# Mutating a minibinder against a zinc finger domain-containing protein

The target is a zinc finger domain-containing protein from Eubacteriales.

Target sequence: MDQVVFCQSCGMPLESDDVKGTEKDGSKSECYCSYCYQNGGFTQDITMDEMIEINLNYLDEWNKGAEQKVTVEQAREQLRQFLPTLKRWQP

Starting binder: SEEEEEEEEINKKANAYISSVRRFIRRNPGLSEEQKDSLLSHIRRLKRAKTLKERRYYLRKLVLAYEAIAIFHYLNQ

All structures and binding effects here are predicted from modelled interfaces, not measured.

## Design 1: A16Q, I71D, F72S

Taken together, A to Q at position 16, I to D at 71 and F to S at 72 are predicted to strongly disfavor binding. The complex cannot be modelled reliably, so the new contacts are unknown. In the parent, the starting binder, A16 meets target D18, while I71 and F72 on helix 3 cover a largely hydrophobic target surface that includes L59, W62, L79 and F82. Polar replacements plausibly suit that surface poorly.

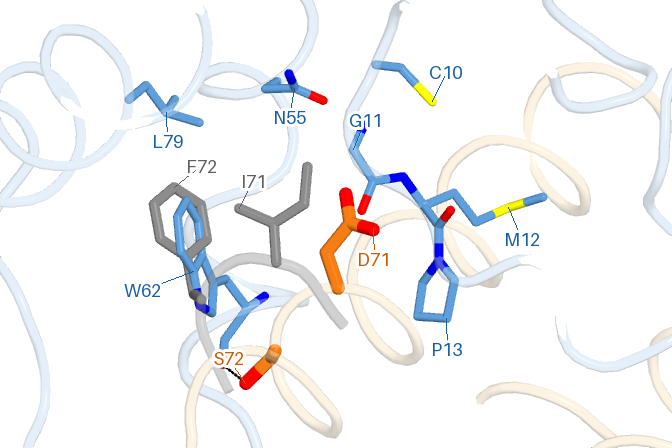
Binder mutations I71D and F72S near target W62 and L79, with old side chains gray, new ones orange and target residues blue. Here and below, any dashes link polar atoms that lie close in one sampled model; the discussion ignores those that don't recur across predictions.

## Design 2: S38H, R60D, K61L

Put simply, S to H at position 38, R to D at 60 and K to L at 61 make this binder stick less tightly in the prediction. Position 38, on helix 2, trades a hydrogen bond to target E61 for packing against target E61 and K64. Binder D60 largely loses target Y35, and leucine at 61 cannot keep lysine's hydrogen bond to target Y58. Any of these changes could contribute.

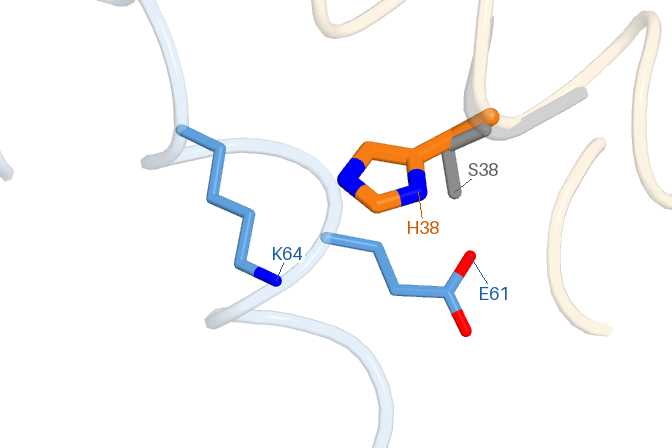
Binder mutation S38H beside target E61 and K64.

## Design 3: R60Y, L64F, L75A

R to Y at position 60, L to F at 64 and L to A at 75 in the binder greatly weaken predicted binding. No trustworthy arrangement emerges. The original helix 3 residues rest against target Y35, I54 and Y58, and Q78 and F82, respectively. The rings may crowd the interface, or alanine may leave a gap.

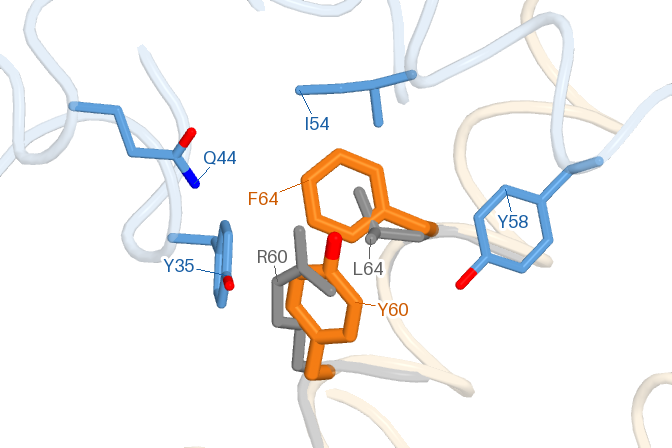
Binder mutations L64F and R60Y with target Y35, I54 and Y58.

## Design 4: R23M, H73N, L75A

As a set, R to M at position 23, H to N at 73 and L to A at 75 are expected to disfavor binding heavily. Uncharged M23 on helix 1 still touches target E15 but loses the salt bridge to it and the hydrogen bond to target S16. Binder N73 settles against target W62, while A75 keeps target F82 but not Q78. Both designs containing A75 fare badly, although neither isolates it.

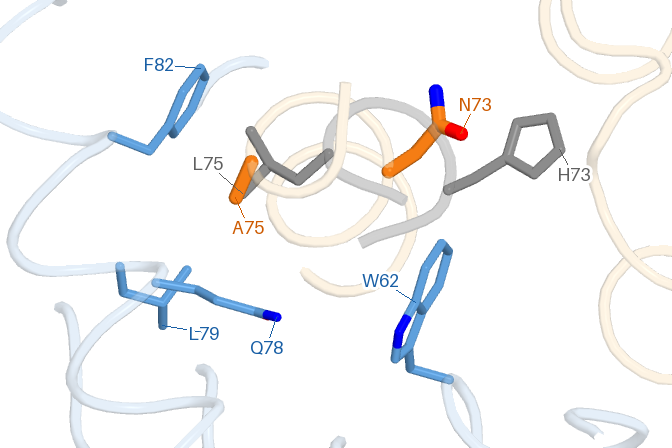
Binder mutations L75A and H73N with target W62, Q78 and F82.

## Design 5: L64E

L to E at position 64 is predicted to make this binder stick more tightly. Like leucine, glutamate lies against target I54 and Y58, and it adds a hydrogen bond to Y58. Tyrosine offers both a ring and a hydroxyl, which probably suits a side chain with a carbon stem and a polar tip. Binder A68 and F72 also gain contact with target N55. This design becomes the parent.

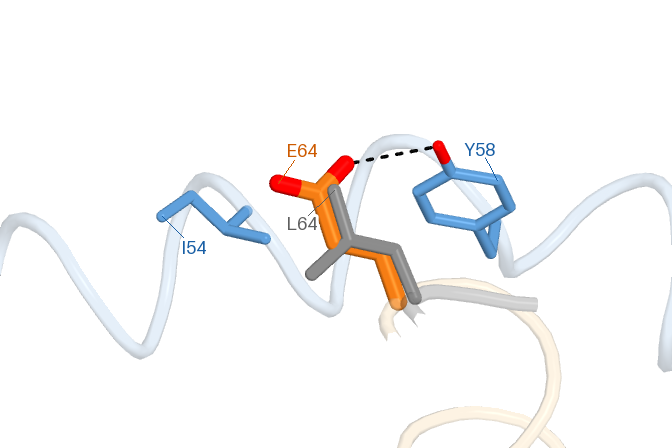
Binder mutation L64E beside target I54 and Y58.

## Design 6: I69W

I to W at position 69 in the binder weakens predicted binding. The larger helix 3 side chain keeps target W62 and adds target E61, but on helix 1, binder K13, Y17 and R27 lose contact with target S34, Y35 and E15, respectively. With these neighbors, tryptophan may shift the binder at a cost elsewhere.

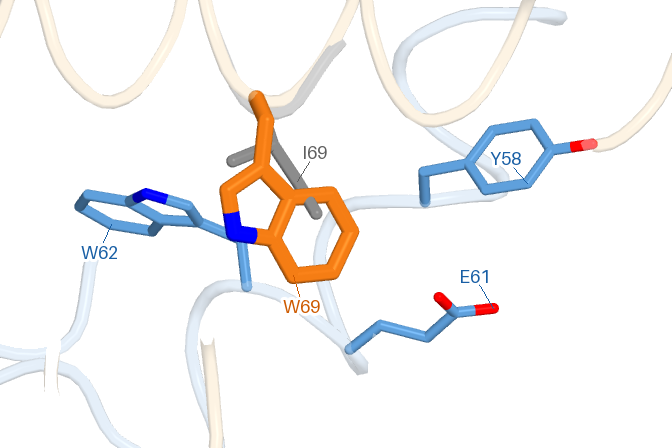
Binder mutation I69W with target E61 and W62.

## Design 7: K13S, Q35E, K61I

In combination, K to S at position 13, Q to E at 35 and K to I at 61 appear to disfavor binding in the model. Short S13 no longer reaches target S34 or Q38, and I61 gives up the hydrogen bond to target Y58. Binder E35 still hydrogen-bonds to target W62, but no longer to its backbone, perhaps because glutamate lacks glutamine's donor group.

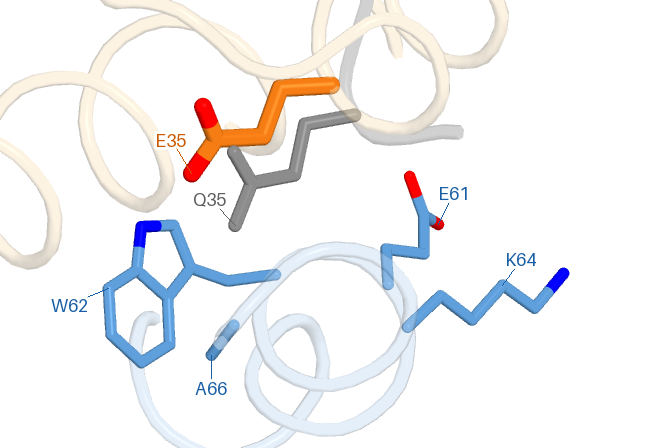
Binder mutation Q35E near target E61, W62 and K64.

## Design 8: S32W, E34W, V63Q

Put simply, S to W at position 32, E to W at 34 and V to Q at 63 should make this binder stick far less tightly, as computed. Its placement becomes uncertain. In the parent, loop residue S32 and nearby E34 sit against target K64 and G65, and V63 meets target Y35. Tryptophans may be too bulky for such a close approach to the backbone.

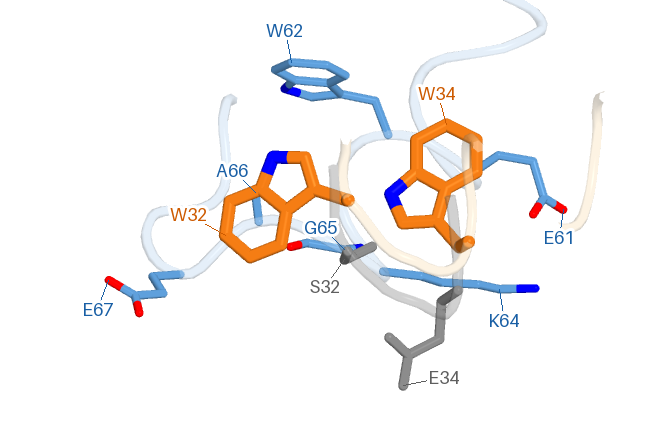
Binder mutations E34W and S32W near target K64 and G65.

## Design 9: S20I, A68Y, N76Y

S to I at position 20, A to Y at 68 and N to Y at 76 in the binder sharply weaken predicted binding. Binder I20 meets target E15, Y68 extends to target L59 and W62, and Y76 exchanges a hydrogen bond to target Q78 for contact with V70. Meanwhile, binder Y17 loses target Y35, and R27 loses its salt bridge. The combined bulk may displace helix 1.

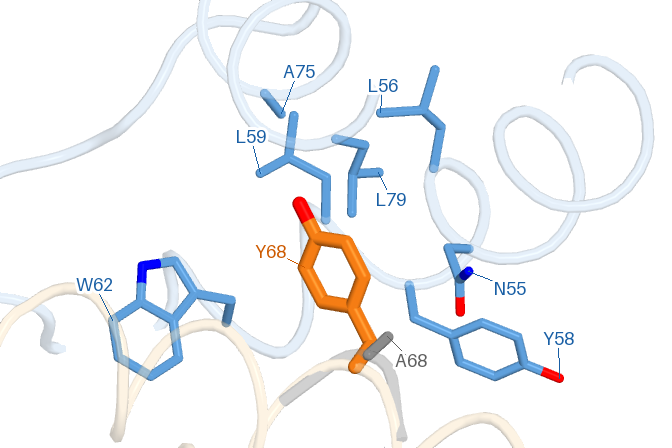
Binder mutation A68Y among target N55, Y58, L59 and W62.

## Design 10: Y17H, R60I, I71H

Taken together, Y to H at position 17, R to I at 60 and I to H at 71 are predicted to disfavor binding. Binder Y17 lies among target M12, V19 and Y35 and hydrogen-bonds to the Y35 backbone, whereas the smaller histidine only grazes this region. Binder I60 also slips from target Y35. H71 gains hydrogen bonds to target N55 and the C10 backbone, apparently without making up the difference.

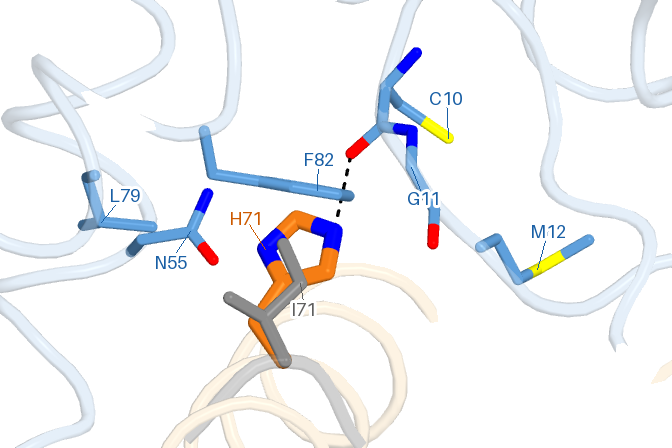
Binder mutation I71H with target C10, N55, L79 and F82.

## Design 11: A68L, I69W, F72M

A to L at position 68, I to W at 69 and F to M at 72 are expected to make this binder stick more tightly. Binder L68 keeps target N55 and Y58 and reaches L59, which F72 used to cover. Flexible M72 touches target W62 and V70, and W69 spans target E61 and W62. Binder L31 also joins target W62.

Since W69 alone is unfavorable, its effect may depend on its neighbors, or they may simply outweigh it. All three mutations pass into the new parent.

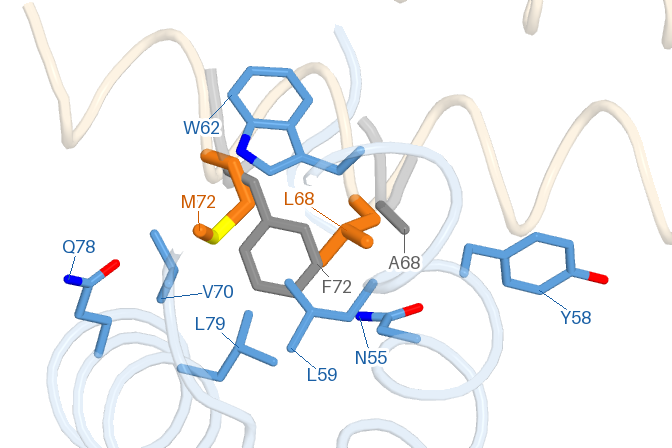
Binder mutations F72M and A68L with target Y58, L59, W62 and V70.

## Design 12: A16L, R27K, S38A

A to L at position 16, R to K at 27 and S to A at 38 in the binder weaken computed binding. Binder L16 meets only target D18, as alanine does, and A38 cannot hydrogen-bond to target E61. K27 keeps its charge but loses the salt bridge to target E15, possibly because lysine is shorter than arginine.

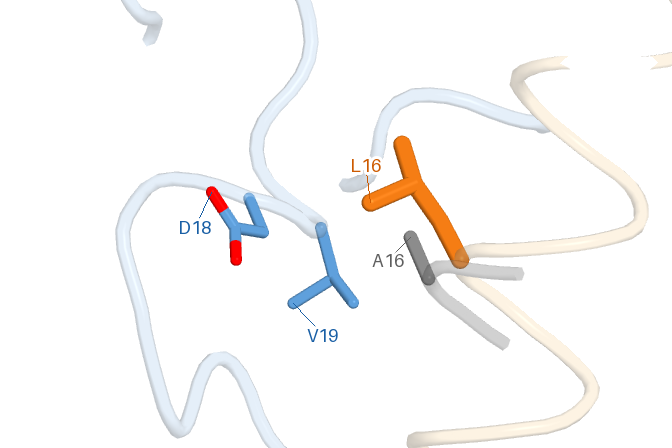
Binder mutation A16L beside target D18 and V19.

## Design 13: L75D

Taken on its own, L to D at position 75 appears to disfavor binding in the prediction. Aspartate gains a hydrogen bond to target Q78 but abandons target F82. Covering that aromatic ring with a sizeable hydrophobic side chain seems worth more than the polar bond.

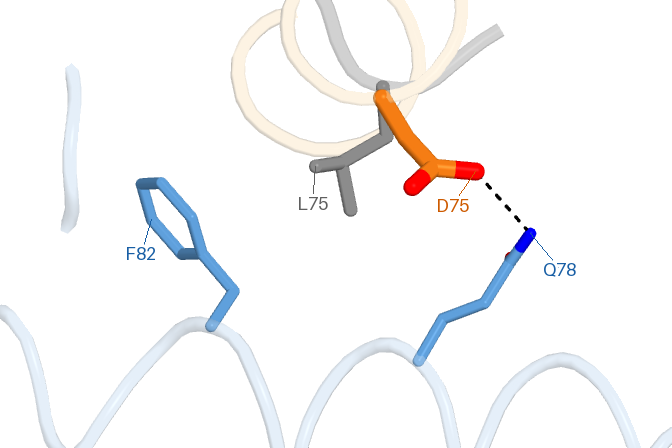
Binder mutation L75D with target Q78 and F82.

## Design 14: Q35H

Put simply, Q to H at position 35 is predicted to leave this binder sticking about as before. Histidine preserves the hydrogen bond to the target W62 backbone and the contacts with W62 and G65, and adds target A66. Either side chain can donate that bond, which may explain the tie. The parent keeps glutamine.

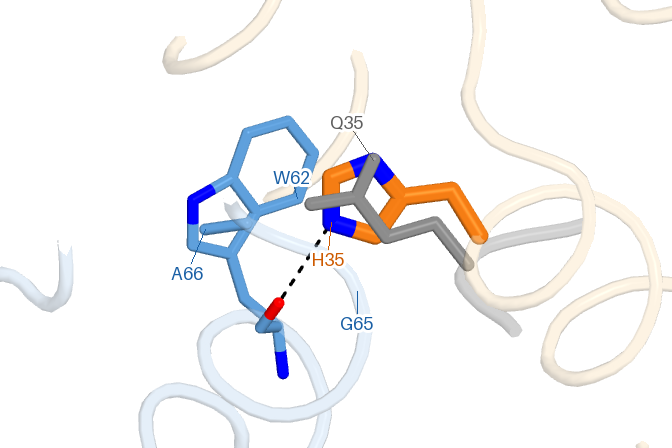
Binder mutation Q35H with target W62, G65 and A66.

## Design 15: S38A

S to A at position 38 in the binder leaves predicted binding essentially as is. The lost hydrogen bond to target E61 seems dispensable, perhaps because binder H42 also supplies one. This points toward positions 16 and 27 as the trouble in design 12. Serine stays in the parent.

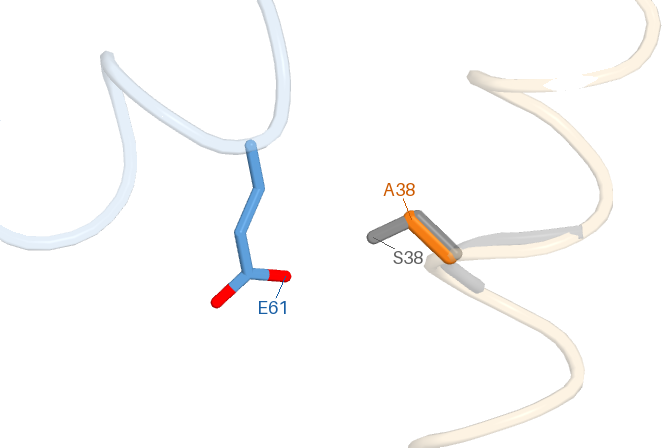
Binder mutation S38A beside target E61.

## Design 16: E67G

Taken on its own, E to G at position 67 appears binding-neutral in the model. Contact with target C10 nearly vanishes, which suggests that this helix 3 side chain contributes little. The parent is unchanged.

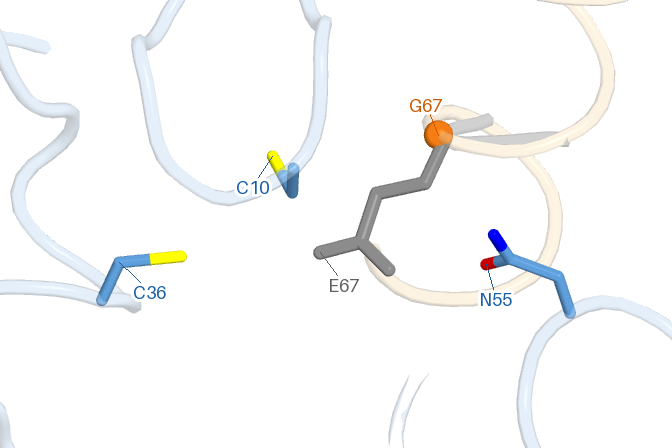
Binder mutation E67G near target C10, C36 and N55.

## The final design

Design 11 is the best overall, with a confidently modelled interface and far better predicted binding than the start. It carries E64, L68, W69 and M72.

Final binder: SEEEEEEEEINKKANAYISSVRRFIRRNPGLSEEQKDSLLSHIRRLKRAKTLKERRYYLRKLVEAYELWAIMHYLNQ

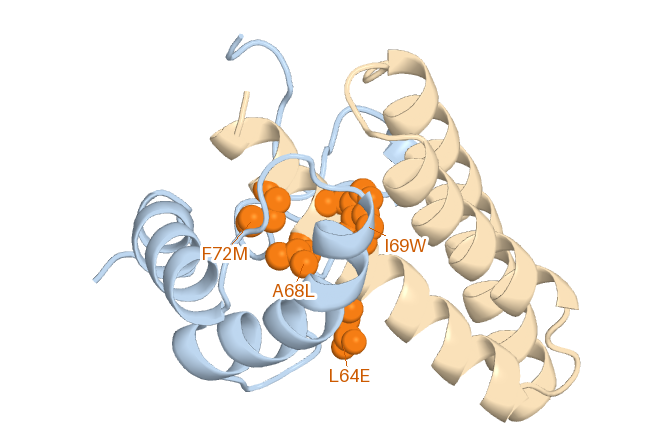
The final complex, with the target pale blue, the binder pale orange and the mutated side chains as orange spheres.

## What this target wants from a binder

The predictions favor a largely hydrophobic helix 3. Binder L68, W69 and M72 work as a set around target Y58, L59 and W62, while I71 and L75 cover target F82. At binder position 64, glutamate is preferred to leucine, probably because it both touches and hydrogen-bonds to target Y58.

Designs that fare well also keep binder Y17 near target M12 and Y35, R27 paired with target E15, R60 against target Y35, K61 bonded to target Y58, and a hydrogen-bond donor at 35. The case for these is less direct, since the unfavorable changes come in combinations. Binder positions 38 and 67 tolerate smaller residues.

The predictions argue against aspartate at binder position 75 and against tryptophan at 69 without the changes beside it. More tentatively, they discourage polar residues at 71 and 72, alanine at 75, and large aromatics at 32, 34, 64 and 68.